Substitutions in a nanobody against a RusA family endonuclease

The surface covered by this nanobody was mostly one face of a helix, where arginines and a lysine flanked a strip of nonpolar and aromatic side chains, together with nearby loops. It belonged to the target, a RusA family crossover junction endodeoxyribonuclease from Sutterella wadsworthensis. All structures and binding outcomes described here were computed, not measured.

Target sequence: MVKLNIPGTPQGKARPRFSRTGHAYTPDETRRYEARVAVLGKYAMCNRDIMRRAVKISILAAFPVPASYSQKRRAACLQGCERPAKKPDMDNIIKIICDGLNGIAWKDDAQVVEVSAAKTYAEFPSVTVYIEELS

Starting nanobody: EVQLVESGGRLVRTGGSLRLSCAASGSISSISADGWFRQAPGKEREVVALIILDFGDIWHADFVKGRFTISRDNAKNTVYLQMNSLKPEDTAVYYCAAFNRSSKKQYWGQGTQVTVSS

The predicted pose of the binder on its target:
């Protein structure tokens, strides 16, 4: 099992945009975050060979509590009584994590056969990823 | 084979500054990323700052943003961490790391202790 922690507010994969010449592109912030996922994935692999069998991933996306919330509401968020029903969408979070780890933890996204994911609040926002190669 | 050696860790007062150095020895022709990590007693190792050489990006964790700066001297194969406005929470062993694209190996130093007193 490989554990990866990506500090910072969870990001989602932006849908491709097109230039005036029709060329698809990804916004710079999305590209930078994905590169961070890749680098942290490399370090988390800890000299392991790339996974070549079926892979299960678990993603916990921890969001910051908005500064405008009352102390009572902040406590409710941190205790799990209120969850972040906000952008980015969970599917886009899953996508950017998988894109960043493709060719890093596993060879091909087709190897990912099981995904679990959740959004929560935390004092220090991050995304935690667990990666398990299934036999 | 590559060896990384950290230096510069010591005891400092709250609000003080330190500069950590990470010198690489051996053949290092294909480094794709450099990083500083830290581990406080009883806690997991956490990333502090990264240089992502393939993308030309520098990243700092939010808990050190504005206080710490990672930099690289390519001529000396040395990575630095400038640490300003130090807090007791910054007390940890600091490790440098490098990832070699060609060998797909990661390299870690043995760590340097930073202690921040009240």
């Amino acid at each position: 099992m490989v554990k990866l922690n990506i500090p910072g507010t969870p990001q989602g994969k932006a849908r491709p945009r097109f230039s005036r010449t029709g060329h698809a592109y990804t916004p710079d912030e999305t590209r930078r975050y994905e590169a961070r996922v890749a680098v942290l994935g490399k370090y988390a692999m800890c000299n392991r060979d790339i996974m070549r069998r079926a892979v299960k991933i678990s993603i916990l996306a921890a969001f910051p509590v908005p500064a405008s919330y009352s102390q009572k509401r902040r406590a409710a968020c941190l205790q799990g009584c209120e969850r972040p029903a906000k952008k980015p969408d969970m599917d886009n979070i899953i996508k950017i994590i998988c894109d960043g780890l493709n060719g890093i933890a596993w060879k091909d996204d087709a190897q990912v056969v099981e995904v679990s994911a959740a959004k929560t609040y935390a004092e220090f926002p991050s995304v935690t990823v667990y990666i398990e190669e299934l036999s | 084979e590559v060896q990384l050696v950290e230096s510069g860790g010591r005891l400092v007062r709250t609000g003080g500054s330190l500069r950590l150095s990470c010198a690489a020895s051996g053949s290092i022709s294909s480094i794709s990323a450099d990083g500083w990590f830290r581990q406080a007693p009883g806690k997991e190792r956490e990333v502090v700052a990264l240089i992502i050489l393939d993308f030309g990006d520098i990243w700092h964790a939010d808990f050190v943003k504005g206080r710490f700066t990672i930099s690289r001297d390519n001529a000396k194969n040395t990575v630095y961490l400038q640490m300003n406005s130090l807090k007791p929470e910054d007390t940890a062993v600091y490790y440098c790391a490098a990832f070699n694209r060609s060998s797909k190996k990661q390299y870690w130093g043995q760590g340097t202790q930073v202690t921040v007193s009240s």

Residues are numbered sequentially along each chain, not by an antibody scheme. In the starting model, the binder's CDR2 lay against target Arg32, Ala35, Arg36 and Val39 and reached across to Pro7. Its CDR3 met target Lys42 through Asn47, while its framework residues Phe37 and Trp108 touched target Tyr43. Each step altered the baseline, meaning the best design so far, and was judged against it.

1. The Gln106Ala variant was predicted to engage the target about as strongly as the baseline did. In CDR3, the glutamine had hydrogen-bonded to the backbone of target Lys42 and Tyr43, rested against Tyr43 and Cys46, and bonded through its own backbone to Asn47. Alanine kept only the packing with Tyr43, and binder Asp57 also lost its salt bridge to target Arg32. These interactions appeared dispensable in this setting, but removing them gained nothing, so glutamine stayed.

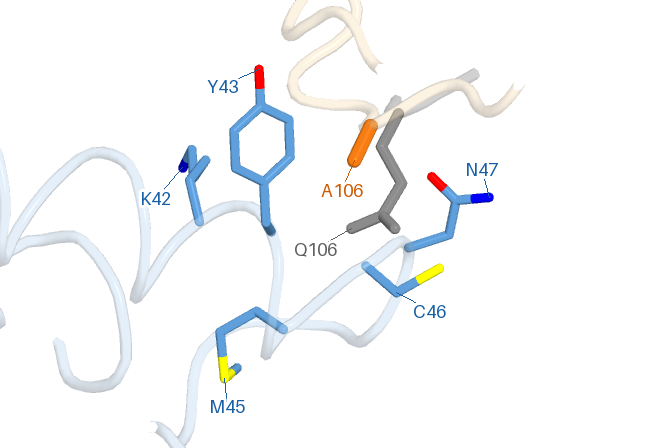
Gln106Ala near target Lys42, Tyr43, Cys46 and Asn47, with the old side chain in gray, the new one in orange and target residues in blue. Throughout, dashed lines are the polar contacts of just the one model drawn; the text follows the consensus of the predictions, so the two can differ.

2. With Ile52Val and Ala97Lys together, the modelled complex weakened greatly. Ile52 in CDR2 had covered target Ala35, Arg36 and Val39, and Ala97 in CDR3 had sat against target Tyr43 with a backbone hydrogen bond to it. The variant could not be placed reliably. Valine may have fallen short of the helix, or a long, charged lysine may have crowded the tyrosine, but the effects could not be separated. Both were discarded.

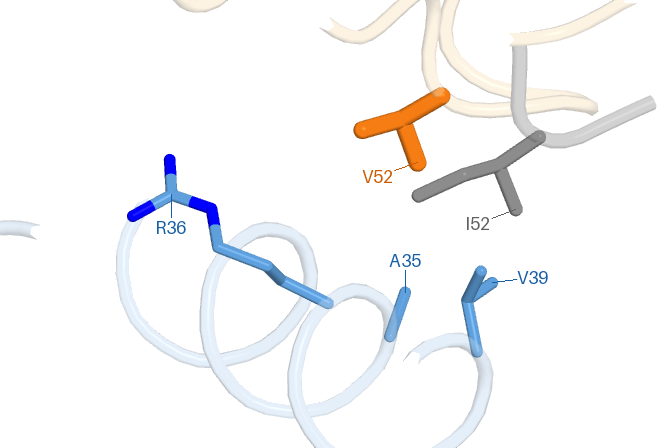
Ile52Val beside target Ala35, Arg36 and Val39.

3. For Trp59Gln, predicted affinity diminished versus the baseline. This CDR2 tryptophan had lain against target Pro7 and Arg36, and with glutamine no dependable binding arrangement emerged. An indole offers a broad, flat face to a proline ring or an arginine side chain, which a smaller, polar amide probably could not replace. Tryptophan was kept.

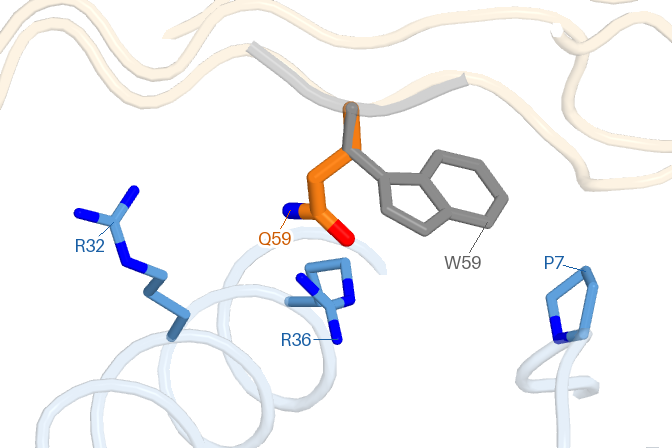
Trp59Gln, with the variant laid onto the earlier design's pose, near target Pro7, Arg32 and Arg36.

4. The Asn100Met variant was predicted to bind more strongly than the baseline did. The CDR3 asparagine had made no lasting contact, whereas the methionine formed a backbone hydrogen bond to target Lys42. Neighbouring binder Phe99 gained contact with target Val39, although binder Ala97 and Gln106 stopped packing against target Tyr43, and Gln106 also left Cys46. Because the new bond used the main chain, methionine may have helped by changing how the loop settled. It was carried forward.

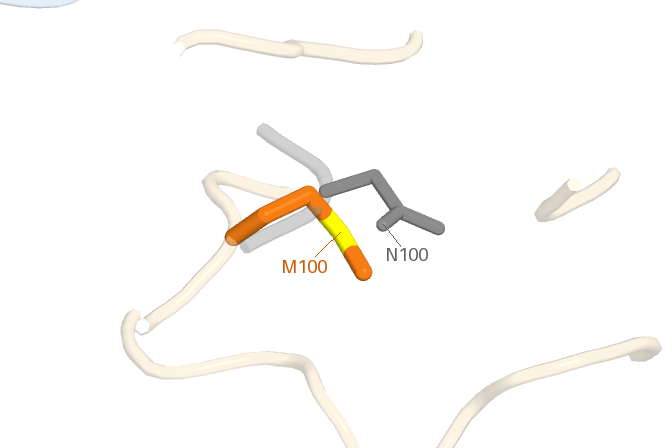
Asn100Met, with no target residue close enough to be drawn.

5. Owing to Trp59Gln, now made alongside Met100, the computed complex weakened sharply. The tryptophan had still spanned target Pro7 and Arg36, and the glutamine variant again had no trustworthy position on the target. The gain in CDR3 evidently could not make up for this loss in CDR2, and the baseline stood.

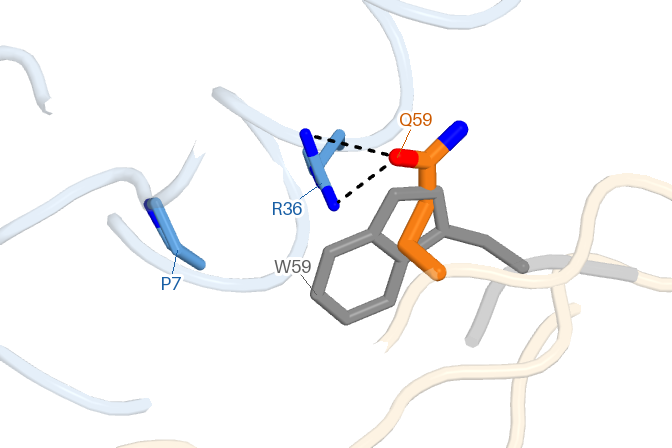
Trp59Gln beside target Pro7 and Arg36.

6. For Leu50Trp with Arg101Lys, expected affinity fell far below the baseline. Leu50 in CDR2 had rested on target Val39, while Arg101 in CDR3 had only grazed target Lys42. The pair yielded no reliable structure of the complex and was dropped. A bulky indole in a space suited to leucine was a plausible cause, though the milder exchange of one positive residue for another could not be cleared.

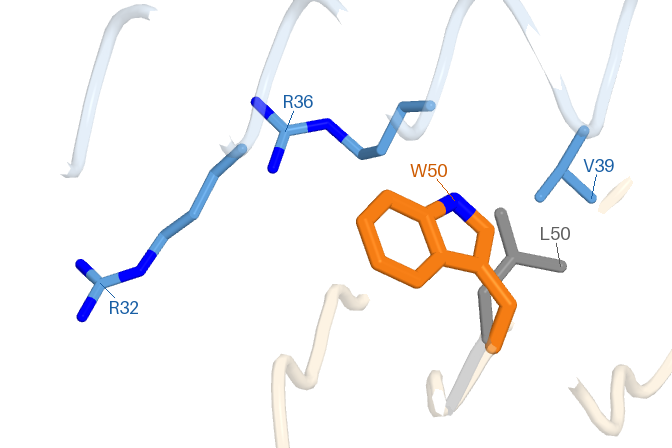
Leu50Trp, with the variant laid onto the earlier design's pose, near target Arg32, Arg36 and Val39.

7. The Phe99Leu variant engaged the target, by prediction, about as strongly as the baseline did. Leucine at this CDR3 position touched target Val39, Lys42 and Tyr43, just as phenylalanine had. Binder Ala97 and Gln106 regained interactions with Tyr43, while binder Met100 lost its bond to Lys42. Nonpolar bulk therefore seemed sufficient here, without an aromatic ring. With no clear gain, Phe99 remained.

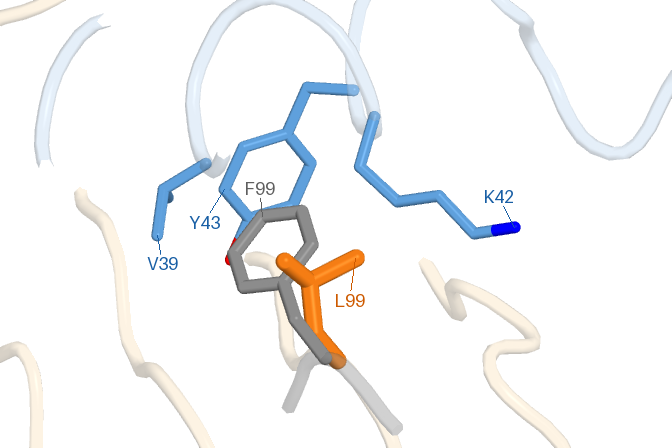
Phe99Leu among target Val39, Lys42 and Tyr43.

8. Owing to Gln106Ala, this time in the design carrying Met100, the modelled complex weakened. Glutamine's hydrogen bond to the backbone of target Lys42 disappeared, as did the bond from binder Met100 to that residue. Alanine touched target Tyr43 and made a backbone bond to Asn47, and binder Ala97 returned to Tyr43, but these apparently did not compensate. The substitution was set aside. It had been neutral in step 1, suggesting that the glutamine's value depended on the rest of CDR3.

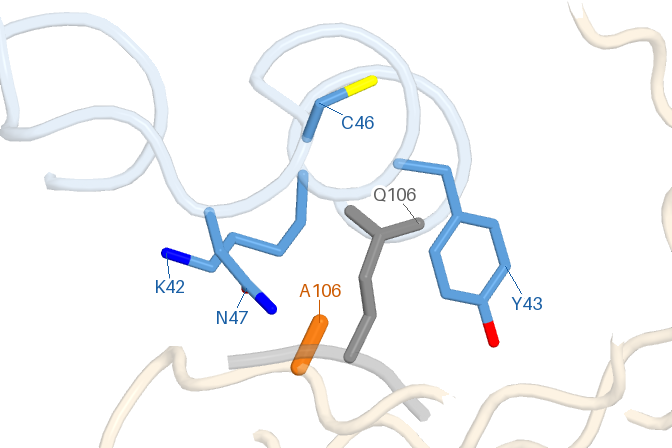
Gln106Ala beside target Lys42, Tyr43, Cys46 and Asn47.

9. For Trp59Arg, predicted affinity dropped steeply from the baseline. The tryptophan's contacts with target Pro7 and Arg36 gave way to a complex too uncertain to interpret. Arginine is long and has a flat tip, but it lacks the indole's nonpolar area, and its charge may also have been unwelcome near target Arg32 and Arg36. It was not adopted.

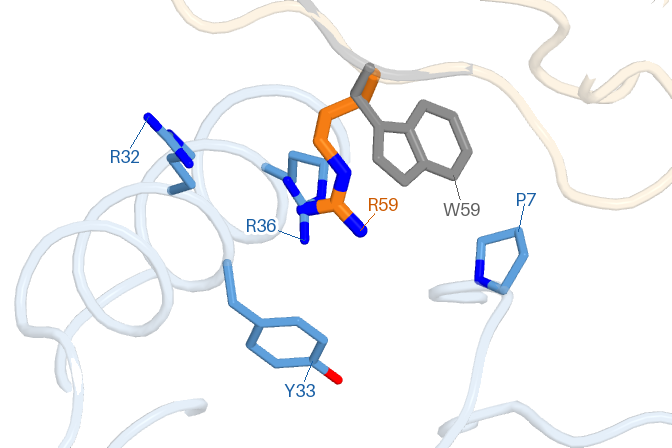
Trp59Arg, with the variant laid onto the earlier design's pose, near target Pro7, Arg32, Tyr33 and Arg36.

10. The Phe55Leu variant was computed to hold the target more strongly than the baseline did. The CDR2 phenylalanine had leaned on target Ala35, whereas leucine only brushed Arg31, Arg32 and Ala35. A smaller side chain may have fitted more easily at this end of the helix, but such light contacts did not really explain the gain. Leu55 joined Met100 in the baseline.

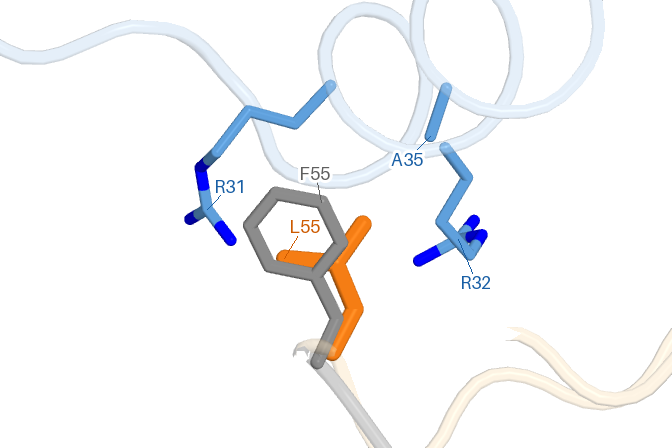
Phe55Leu beside target Arg31, Arg32 and Ala35.

11. With Asp57Trp and Trp59Tyr, both in CDR2, the predicted complex became much weaker. Asp57 had lain against target Arg32 and formed a salt bridge with it, and Trp59 had covered target Pro7 and Arg36. No convincing placement was found for the variant. It lost a negative charge facing the arginines and shrank the nearby aromatic ring at the same time, so this step alone could not assign the damage. Neither change was kept.

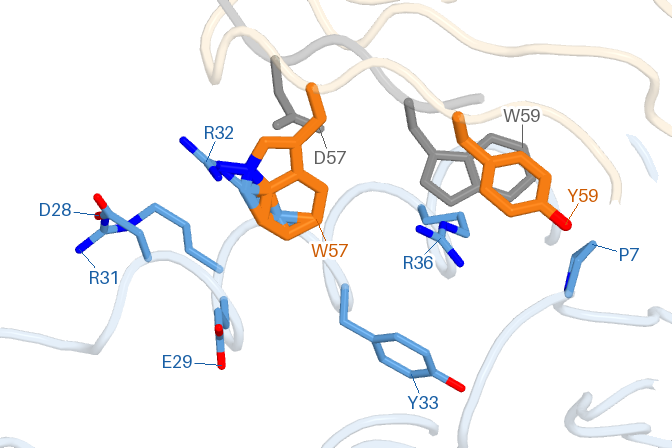
Asp57Trp and Trp59Tyr with surrounding target residues, including Pro7, Arg31, Arg32 and Arg36.

12. For Asp34Leu with Lys104Arg, predicted affinity improved over the baseline. Position 34 in CDR1 had no persistent target contact before or after. In CDR3, Lys104 had hydrogen-bonded to the backbone of target Gly103, whereas arginine lay against target Ile50 and Ile104. Its broad guanidinium group may have covered those loop residues better, or Leu34 may have helped within the nanobody. Neither was tested alone, and both were carried forward.

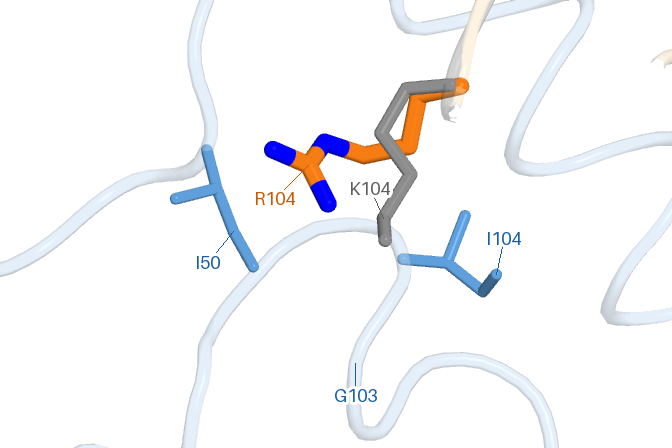
Binder Lys104Arg beside target Ile50, Gly103 and Ile104.

13. The variant combining Leu50Ile and Trp59Tyr was expected to engage the target far less strongly than the baseline did. In CDR2, Leu50 had met target Val39 and Trp59 had met Pro7 and Arg36, but their replacements could not be located with confidence. Both changes preserved chemical class while altering shape, hinting that at least one site needed a close fit. The baseline was unchanged.

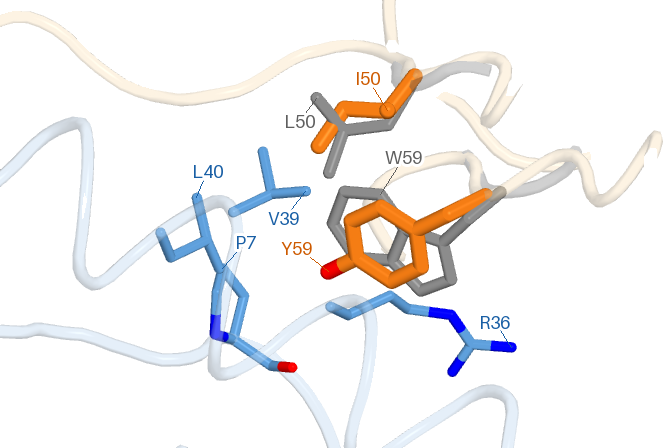
Leu50Ile and Trp59Tyr, with the variant laid onto the earlier design's pose, near target Pro7, Arg36, Val39 and Leu40.

14. Owing to Trp59Pro, the computed complex weakened. Proline still touched target Arg36 but no longer reached Pro7. Binder Leu50 parted from target Val39, and binder Asp57 lost its salt bridge to target Arg32. New contacts joined binder Leu55 to Arg32 and binder Asp62 to target Phe124, suggesting that the nanobody had shifted without recovering what the indole supplied. Proline was rejected.

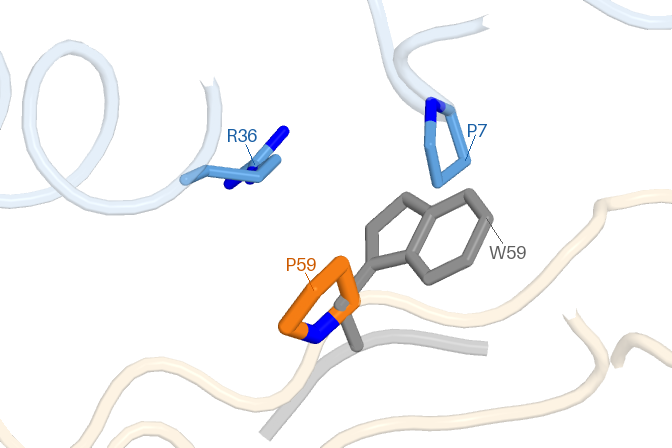
Trp59Pro, with the old binder laid onto the new pose, near target Pro7 and Arg36.

15. For Leu53Ile, modelled affinity stayed near that of the baseline. Although this position belonged to CDR2, neither side chain made sustained contact with the target. Moving a branch point away from the interface presumably changed little that the target could sense, and Leu53 was retained.

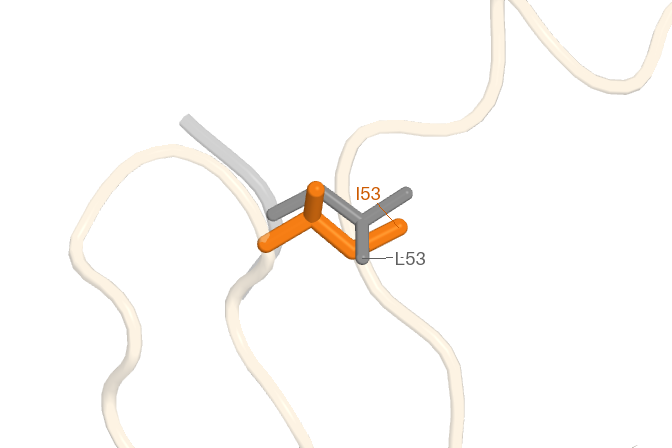
Leu53Ile, with no target residue near enough to be shown.

16. The Ile58Pro variant was predicted to bind about as strongly as the baseline did. Neither residue held a contact with the target, despite lying between binder Asp57 and Trp59. Binder Leu55 gained contact with target Arg32, while Asp57 lost its salt bridge to target Arg36. This part of CDR2 seemed to absorb proline's backbone constraint with small, offsetting adjustments. Ile58 stayed.

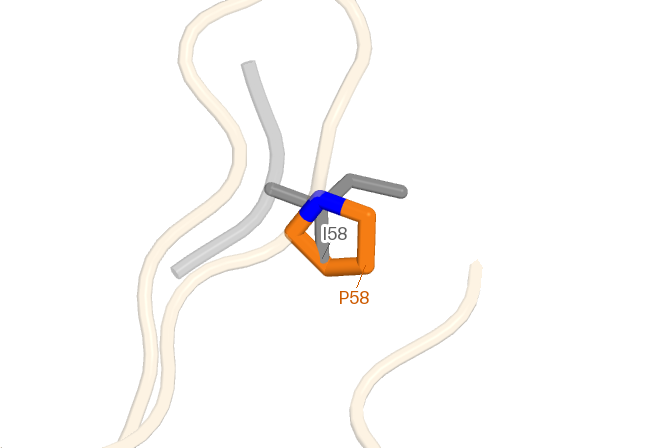
Ile58Pro, with no target residue within drawing range.

17. Owing to Trp59Tyr alone, the modelled complex weakened greatly. Tyrosine still touched target Pro7 and Arg36, but binder Asp57 lost its salt bridge to target Arg32. That bridge had been lost without penalty in step 1, so the contacts did not fully explain the drop. The indole's particular size and shape probably mattered. Tyrosine was discarded, and it could have been enough to cause the losses in steps 11 and 13, leaving its partner substitutions unjudged.

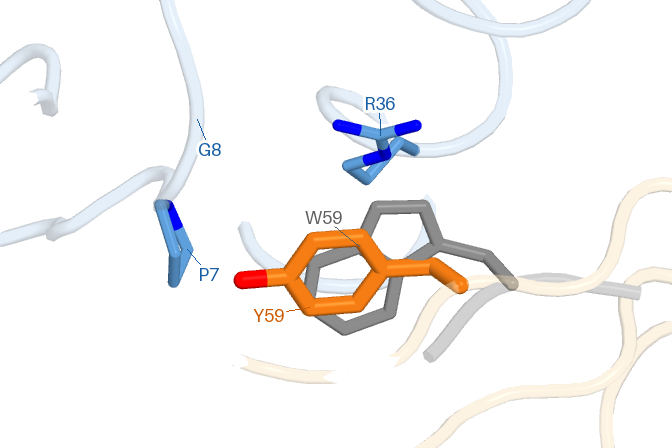
Trp59Tyr beside target Pro7, Gly8 and Arg36.

The best design overall came from step 12 and carried Asp34Leu, Phe55Leu, Asn100Met and Lys104Arg. Its predicted binding was far better than that of the starting nanobody, and its interface was modelled with confidence.

Final nanobody: EVQLVESGGRLVRTGGSLRLSCAASGSISSISALGWFRQAPGKEREVVALIILDLGDIWHADFVKGRFTISRDNAKNTVYLQMNSLKPEDTAVYYCAAFMRSSRKQYWGQGTQVTVSS

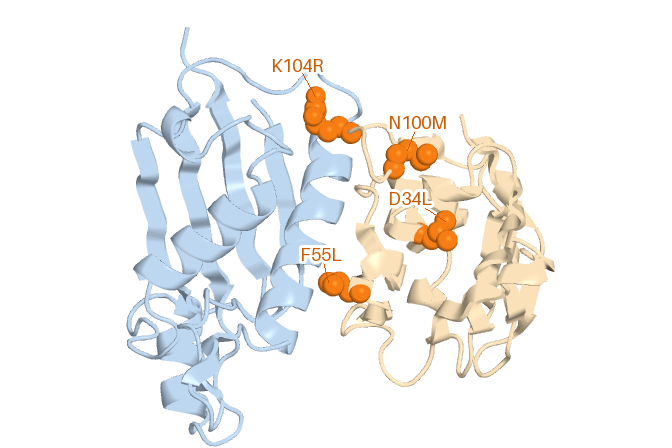
The whole final complex, with the target in pale blue, the binder in pale orange and side chains that differ from the start as orange spheres.

The predictions most clearly favored tryptophan at binder position 59, against target Pro7 and Arg36, since glutamine, arginine, proline and tyrosine all fared worse. Nearby, they preferred leucine to phenylalanine at binder position 55, beside target Arg31. The best design also paired its acidic Asp57 with target Arg32 and Arg36, covered target Val39 with nonpolar Ala33, Leu50 and Ile52, and surrounded target Tyr43 with framework Phe37, Arg45 and Trp108. None of those binder residues was varied alone, so their importance was inferred mainly from contacts.

In CDR3, the predictions accepted either phenylalanine or leucine at position 99, and favored Met100 together with Gln106, both hydrogen-bonded to target Lys42. Binder Arg104, against target Ile50 and Ile104, was favored as a pair with binder Leu34. They argued against combining Leu50Trp with Arg101Lys or Ile52Val with Ala97Lys, pairs that each put a larger side chain at the helix face, and most consistently against replacing the binder's Trp59.